Engineer: One residue stands out at this site: a glutamate on a strand, a negative charge among mostly greasy neighbours. It belongs to a YybH family protein from an unclassified Pseudomonas, and the binder is a 66-residue helical miniprotein. Here are the two starting sequences.

Target: MDLKSTVQQAINKVAEAIATRCVENVLALYTPDACFLAGDQRVLPGRQAIEGYIRRLFELNINGAVFTTETVEDLGGAVLEVGSYEMFTQGRQSVVEGDYMIVWKHQEEQGWLIHRDAFSLLQESLLAPEIKG
Starting binder: SIEQWRFFIKMAIKMADKNPGQKDEAIGMLEALIEFLPNPKDMTPEEKEEIREELLDAIAELRKIR

Co-folded model of the target and the binder:
């Protein structure tokens, strides 16, 4: 019943999808009109960018994530979440941690889906010894 | 609350500062916040006006990053 707990359960499904390492499972948790900034009235540019981020995560051998919902704000028709995250490679070594923001929309049949997201993200060479140690 | 909205603005700016390639995503987040700003019932009109100005300022600053 608490909005914060509801949002935590929703983002936990994203962690579950990441663990499958299946791009389609993660994309299914986004609204069809999850557009990032291109201003496109169709899904095409936003979903391609989202797909690209997901593929990058798997290229870095990310196969697990833990999300912690810290703050929620009911926007009236959407919910804004701020939280923190850790992502892991195989063997449970934490590769990156950071913060995220997500705008959630509730769909009557599909439940809570991501409409916008932003993560403080991985540097392209996080697994290279000289970049991150 | 107005404090929560200010925190959200700071987080979007922080994400763009850490990763300049994500400035467009941060701007989109701020634009979504502007779009939904009229809806909440938990802020006064004065608080919404202050937040709107802060959102617009943040977007303007992010657009200068290049």
């Amino acid at each position: 019943m608490d909005l914060k707990s509801t949002v935590q359960q929703a983002i936990n499904k994203v962690a579950e999808a990441i663990a499958t390492r299946c791009v389609e499972n993660v994309l299914a948790l986004y609204t069809p009109d999850a557009c990032f900034l291109a201003g496109d009235q169709r899904v095409l540019p936003g979903r391609q960018a989202i797909e690209g981020y997901i593929r990058r995560l798997f290229e870095l051998n990310i196969n697990g994530a833990v999300f912690t919902t810290e703050t929620v704000e009911d926007l009236g028709g959407a919910v804004l979440e701020v939280g923190s995250y850790e992502m892991f490679t195989q063997g449970r070594q934490s590769v990156v941690e950071g913060d995220y923001m997500i705008v959630w929309k509730h769909q009557e049949e599909q439940g809570w889906l991501i409409h916008r997201d932003a993560f403080s993200l991985l540097q392209e060479s996080l697994l290279a010894p000289e970049i991150k140690g | 609350s107005i404090e929560q909205w200010r925190f959200f603005i700071k987080m979007a700016i922080k994400m763009a500062d850490k990763n300049p390639g994500q400035k467009d995503e941060a701007i989109g987040m701020l634009e979504a916040l502007i779009e939904f700003l009229p809806n909440p019932k938990d802020m006064t009109p004065e608080e919404k006006e202050e937040i709107r100005e802060e959102l617009l300022d943040a977007i303007a600053e992010l657009r200068k990053i290049r």

Engineer: The glutamate is the target's E73. What surrounds it, and what does the starting binder do there?

Analyst: Target strands supply T71, L80, V82, M101 and V103, and loops add L75, G77 and A78 at one end and L37, F119 and S120 elsewhere. The binder lays helices 1 and 2 across them. Its S1 makes a backbone H-bond to E73, F8 packs against the same glutamate, and D42 sits close by with the same charge. There are no lab measurements behind any of this: structures are computed, and each effect is judged by how a structure prediction model scores the interface.

Engineer: The first mutant carries F8V in helix 1 and M29I in helix 2. How does it do?

Analyst: The modelled interface improves, so both swaps are carried forward. F8 lies over T71, E73, L80, V82 and M101; V8 keeps only L80 and M101. M29 touches M101, V103, R116 and D117, and I29 keeps all but V103. Contacts are lost, not gained, so they don't explain the improvement, and the two swaps can't be separated.

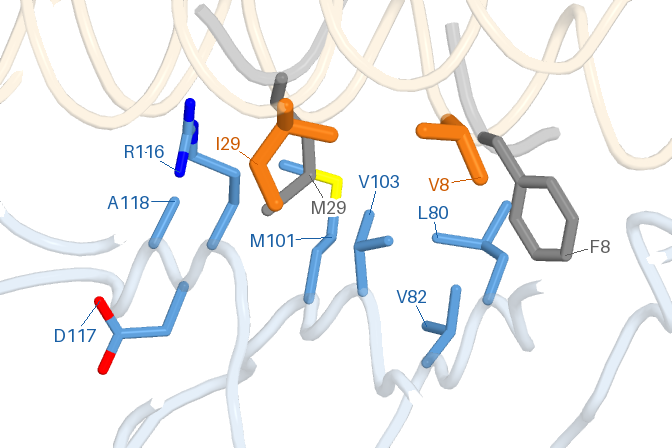
F8V and M29I near target residues L80, V82, M101, V103, R116, D117 and A118, with the old side chains gray, the new ones orange and the target's blue. These views use one predicted model apiece and draw its polar contacts as dashes; the text follows the consensus of the predictions, so the two can differ.

Engineer: Next, L33A and F36I, both in helix 2.

Analyst: This mutant is far less likely to bind, by the model, and the best design so far stays. There, L33 packs on L80, while F36 covers L75, G77 and A78 on the target. The model finds no pose it trusts for the mutant, so its new contacts can't be read. A likely reason is lost greasy surface, since alanine is much smaller than leucine and isoleucine has no ring.

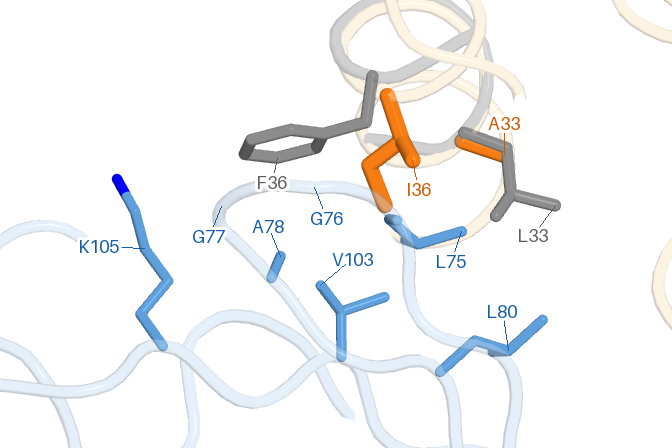
F36I and L33A laid onto the earlier design's pose, with target residues L75, G76, G77, A78, L80, V103 and K105.

Engineer: What about F36M together with E25D, also in helix 2?

Analyst: Predicted binding is diminished, though less severely, and neither swap is kept. F36 has the same loop contacts as before, and E25 only grazes Y53, D117 and A118. Again no reliable pose emerges. Methionine is greasy but not aromatic, which may matter at position 36, although E25D could share the blame.

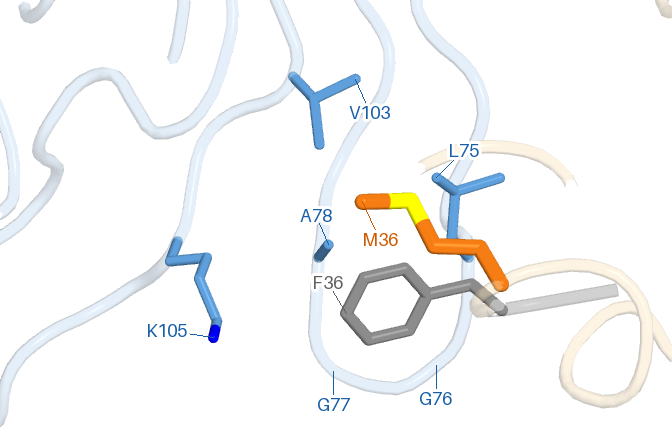
F36M laid onto the earlier design's pose, with target residues L75, G76, G77, A78, V103 and K105.

Engineer: Then a mutant with four swaps: A12S in helix 1, N19E in the loop after it, and E25D and L33V in helix 2.

Analyst: The modelled interface deteriorates badly, and the best design so far is unchanged. Beforehand, A12 lightly touches M101, N19 has no lasting contact, E25 makes its glancing contacts and L33 packs on L80. With the mutant's placement uncertain, nothing assigns the loss to one swap. Valine's smaller side chain at 33 is one plausible contributor.

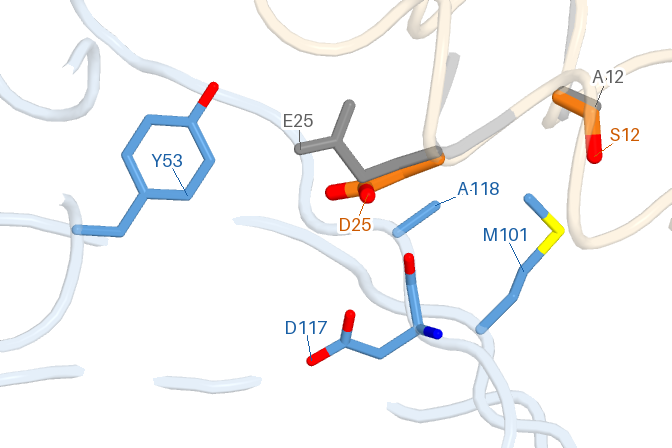
E25D and A12S laid onto the earlier design's pose, with target residues Y53, M101, D117 and A118.

Engineer: L33V again, now with S1T at the start of the chain?

Analyst: Binding is predicted to drop sharply, so both are dropped. S1 makes its backbone H-bond to E73, and L33 packs on L80. The model can't place this mutant with confidence either. Valine's shorter reach towards L80 fits the result, but S1T is there too.

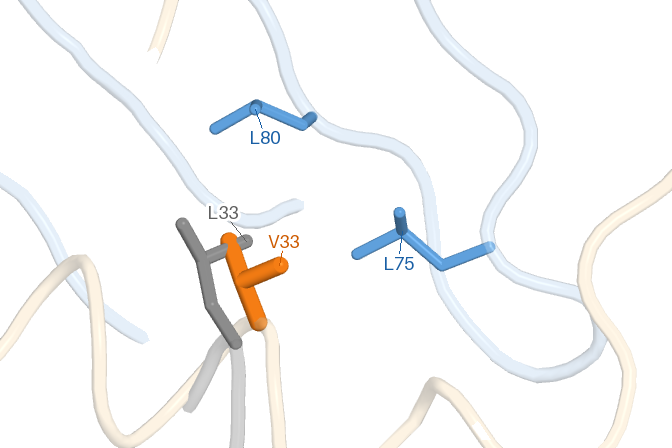
L33V beside target residues L75 and L80.

Engineer: Now Q22M, E25N and G28L in helix 2, plus A58G in helix 3.

Analyst: No real change is predicted, and the best design so far remains the reference. The contacts do change: M22 packs on Y53, where Q22 has no steady partner. N25 packs on F36 and A118 of the target, and its side chain H-bonds to the backbone of L37. L28 packs on C35, L37 and R116, where G28 only brushes R116. Position 58 has no steady target contact either way. The whole pose shifts as well, which may offset these gains.

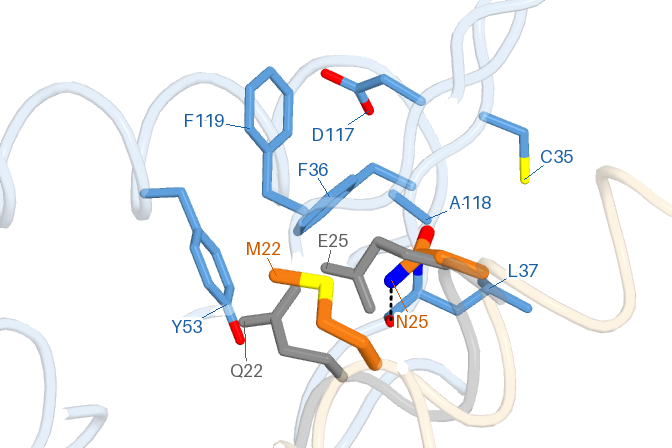
Q22M and E25N near target residues C35, F36, L37, Y53, D117, A118 and F119.

Engineer: A32L and E35N, both in helix 2?

Analyst: This one is less likely to bind, by the model, and isn't adopted. A32 packs on V103, while E35 has no steady contact with the target. The mutant gets no dependable pose. Leucine may simply be too large for the space beside V103, but the pairing leaves that unproven.

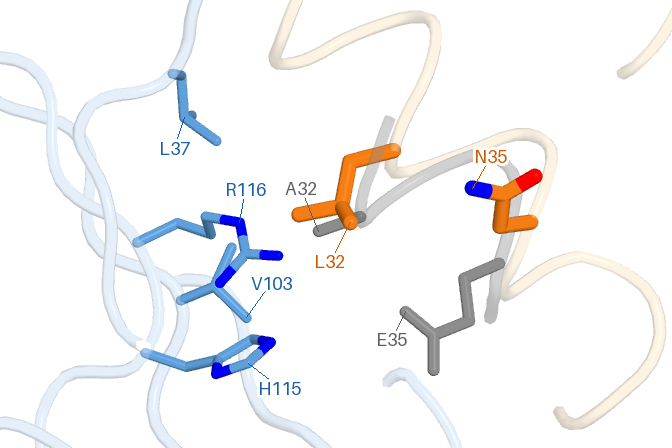
A32L and E35N near target residues L37, V103, H115 and R116.

Engineer: Next come M15E in helix 1 and Q22L in helix 2.

Analyst: The modelled interface gets much worse, and the best design so far holds. M15 packs on M101, A118, F119 and S120; Q22 has no steady contact. The model offers no convincing pose for the mutant. Putting a negative charge where a greasy side chain meets M101 and F119 is the likeliest problem, though Q22L isn't ruled out.

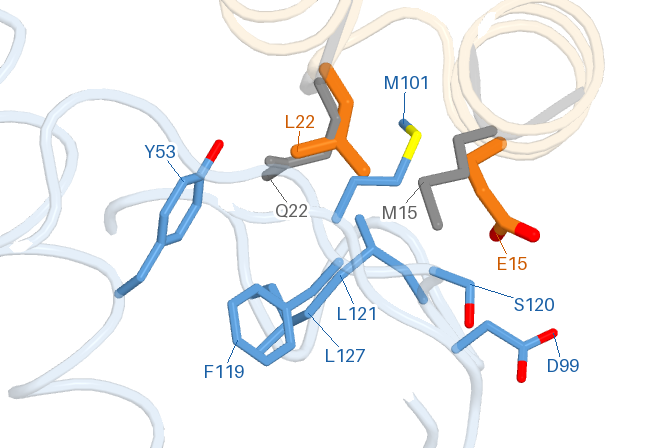
M15E and Q22L laid onto the earlier design's pose, with target residues Y53, D99, M101, F119, S120, L121 and L127.

Engineer: Back to position 8, with a single swap: V8Y.

Analyst: It is predicted to boost binding, and Y8 joins the best design so far. V8 touches L80 and M101; Y8 H-bonds to E73 and packs on E73, L80 and V82. Q22 also gains a side-chain H-bond to the backbone of F119, while S1 loses its backbone bond to E73. Tyrosine probably suits this spot because it pairs a greasy ring with a polar hydroxyl, next to a glutamate with greasy neighbours.

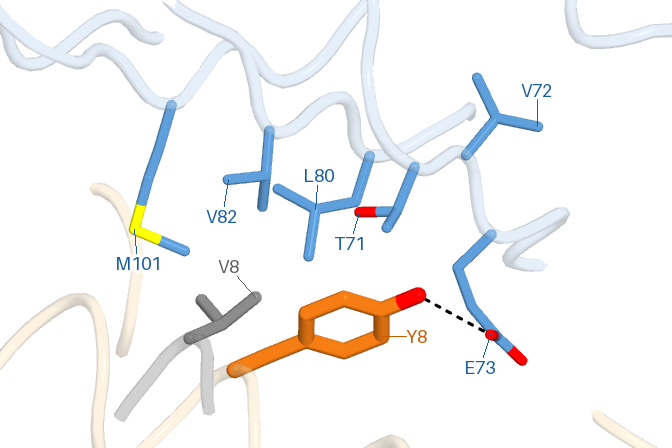
V8Y near target residues T71, V72, E73, L80, V82 and M101.

Engineer: If E73 is a charge, what about S1K, alongside G21L at the start of helix 2?

Analyst: The prediction barely moves, and the pair isn't kept. S1 hardly reaches E73, whereas K1 forms a salt bridge with it. G21 grazes Q123, and L21 has no steady contact. The new salt bridge brings no predicted gain, perhaps because Y8 already engages that glutamate.

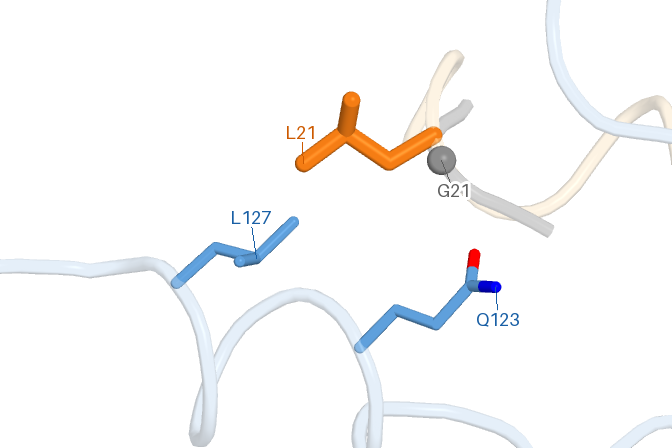
G21L near target residues Q123 and L127.

Engineer: A12L in helix 1 with L33V in helix 2?

Analyst: Predicted binding falls steeply, and both are left out. L12 packs on M101, which A12 only grazes. But L33 packs on L75 and L80, and V33 hardly reaches either. The pose shifts: W5 picks up L80, Y8 M101 and M11 L126, while M15 loses Y100 and N39 loses its H-bond to the backbone of L75. The weakened contact at 33 is consistent with the loss, but the larger residue at 12 may also have forced the shift.

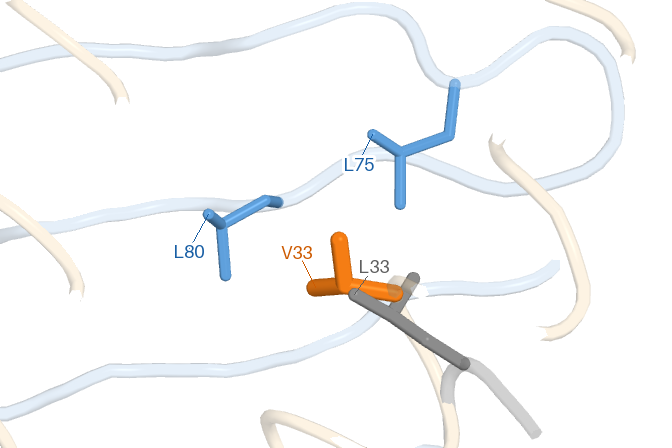
L33V beside target residues L75 and L80.

Engineer: And A12Y with E25D, A26V and E31I?

Analyst: The model rates this mutant far less likely to bind, so none of the four goes forward. Before the swaps, A12 and A26 sit lightly against M101 and A118 respectively, E25 packs on D117 and A118, and E31 has no steady contact. Afterwards no pose is trustworthy. A tyrosine may be too bulky for position 12, but four simultaneous swaps can't settle that.

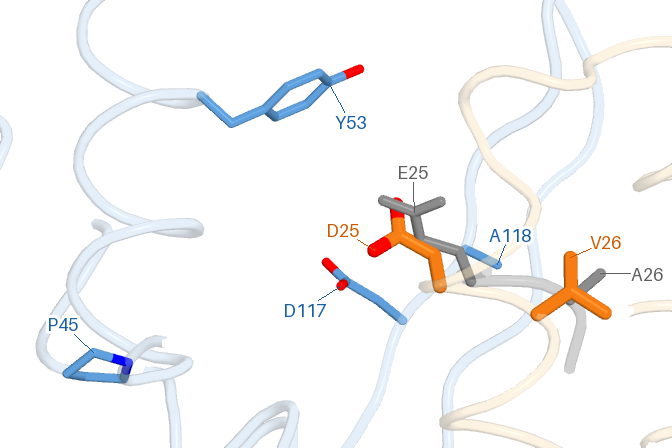
E25D and A26V near target residues P45, Y53, D117 and A118.

Engineer: Position 36 on its own, then: F36L.

Analyst: The modelled interface deteriorates, and F36 stays. It packs on L75, G77, A78 and K105, while L36 keeps only L75 and A78. A32 also loses V103, and L33 loses L75. With just one swap, the effect belongs to position 36, and the missing ring is the probable reason.

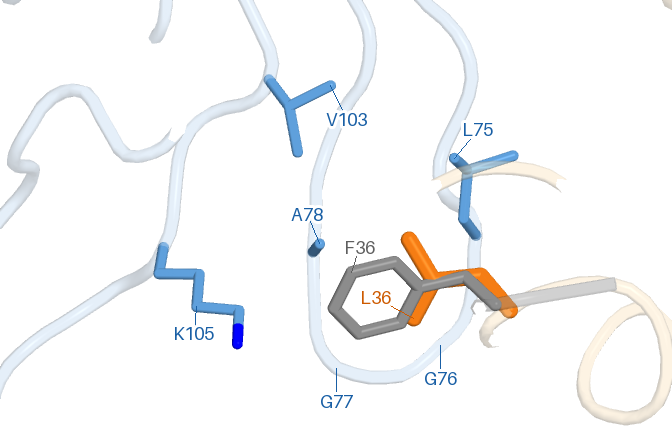
F36L near target residues L75, G76, G77, A78, V103 and K105.

Engineer: F36Y, paired with E25N?

Analyst: Binding is predicted to improve, and both swaps are carried forward. Y36 still packs on L75, G77 and A78, and it H-bonds to K105. E25 packs on D117 and A118; N25 packs on the target's F36 and on A118, and its side chain H-bonds to D117, including that residue's backbone. E31 also picks up L37. Tyrosine keeps the ring and adds a polar group, which probably helps, but N25 may contribute just as much.

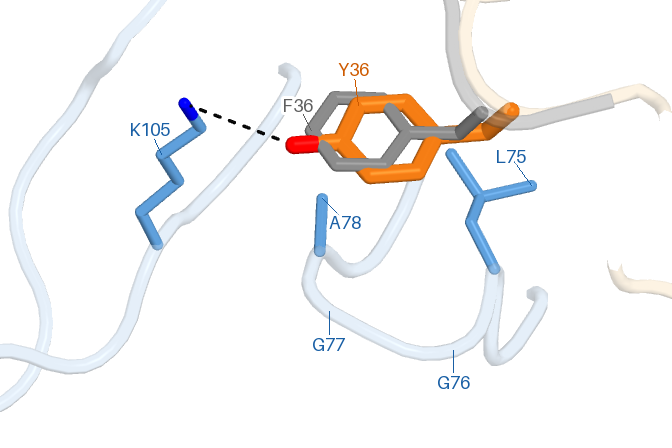
F36Y near target residues L75, G76, G77, A78 and K105.

Engineer: K18Q, near the end of helix 1?

Analyst: The outlook is essentially unchanged, so K18 stays. K18 only skims E124, while Q18 packs on S120 and H-bonds to it. E31 loses its contact with L37. One more polar contact at this edge evidently adds little in the model.

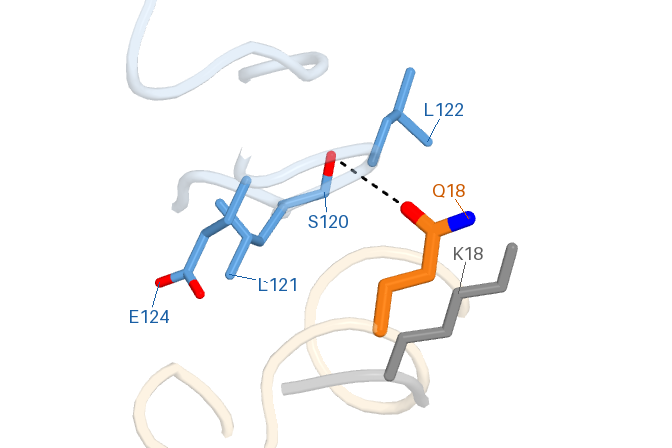
K18Q near target residues S120, L121, L122 and E124.

Engineer: Then N19R in the loop, with A26F, G28L and A32V in helix 2.

Analyst: The modelled interface improves, and all four swaps are adopted. N19 packs on Q123; R19 packs on S120 and L121 instead. A26 barely meets A118, whereas F26 covers M101, A118 and F119. L28 packs on C35, L37 and R116, where G28 only brushed L37 and R116. V32 keeps the contact with V103. N25 now reaches L37, and M15 makes a backbone H-bond to S120, though F7 and M11 lose V82 and M11 loses D99. The added greasy surface is a reasonable explanation, shared among the swaps.

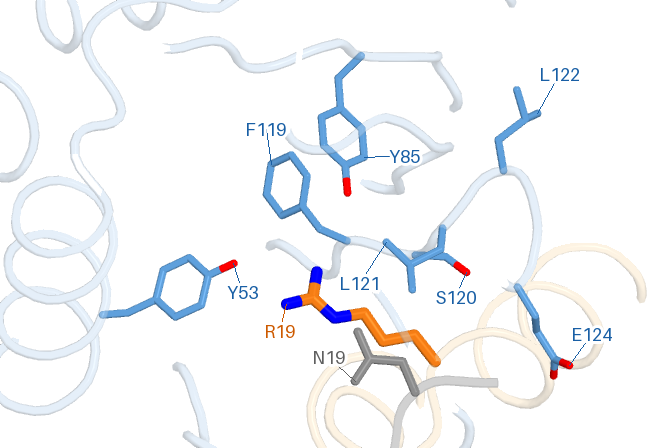
N19R near target residues Y53, Y85, F119, S120, L121, L122 and E124.

Engineer: So which design ends up best overall?

Analyst: This last one, which is predicted to be far better than the start:

Final binder: SIEQWRFYIKMAIKMADKRPGQKDNFILILEVLIEYLPNPKDMTPEEKEEIREELLDAIAELRKIR

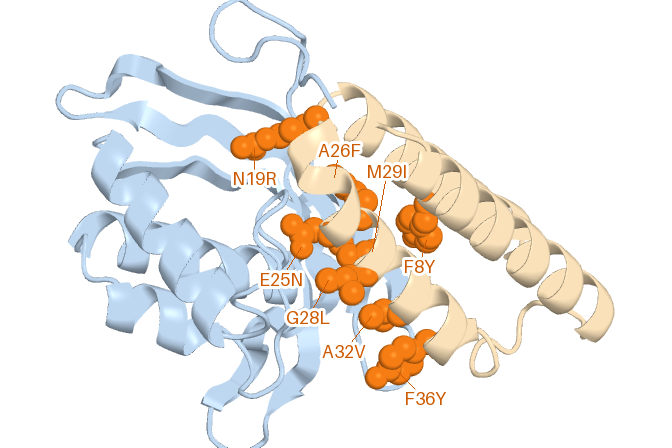
The whole final complex, with the target pale blue, the binder pale orange and the side chains that differ from the start as orange spheres.

Engineer: What does this target want from a binder?

Analyst: The predictions favor a tyrosine at position 8, greasy enough for L80 and V82 and polar enough for E73. They favor an aromatic at 36 against L75, G77 and A78: leucine alone does worse, and isoleucine and methionine do worse in company. Leucine at 33 looks important, because every mutant that shortens it falls far behind, though never as a lone swap.

Engineer: And around the rest of the interface?

Analyst: A greasy residue at 15 suits M101, and a negative charge there is best avoided, with the caveat that Q22L came along. Position 12 is safest as alanine, since serine, leucine and tyrosine all appear in mutants that fare far worse. At 25, asparagine appears in one neutral and one improved mutant, while aspartate appears only in losing ones. Phenylalanine at 26, leucine at 28 and valine at 32 work as a group with R19, but leucine at 32 is doubtful. Extra polar contacts at the edges, such as K1 or Q18, promise little. All of this is what the model expects; whether any of these designs really binds is unknown.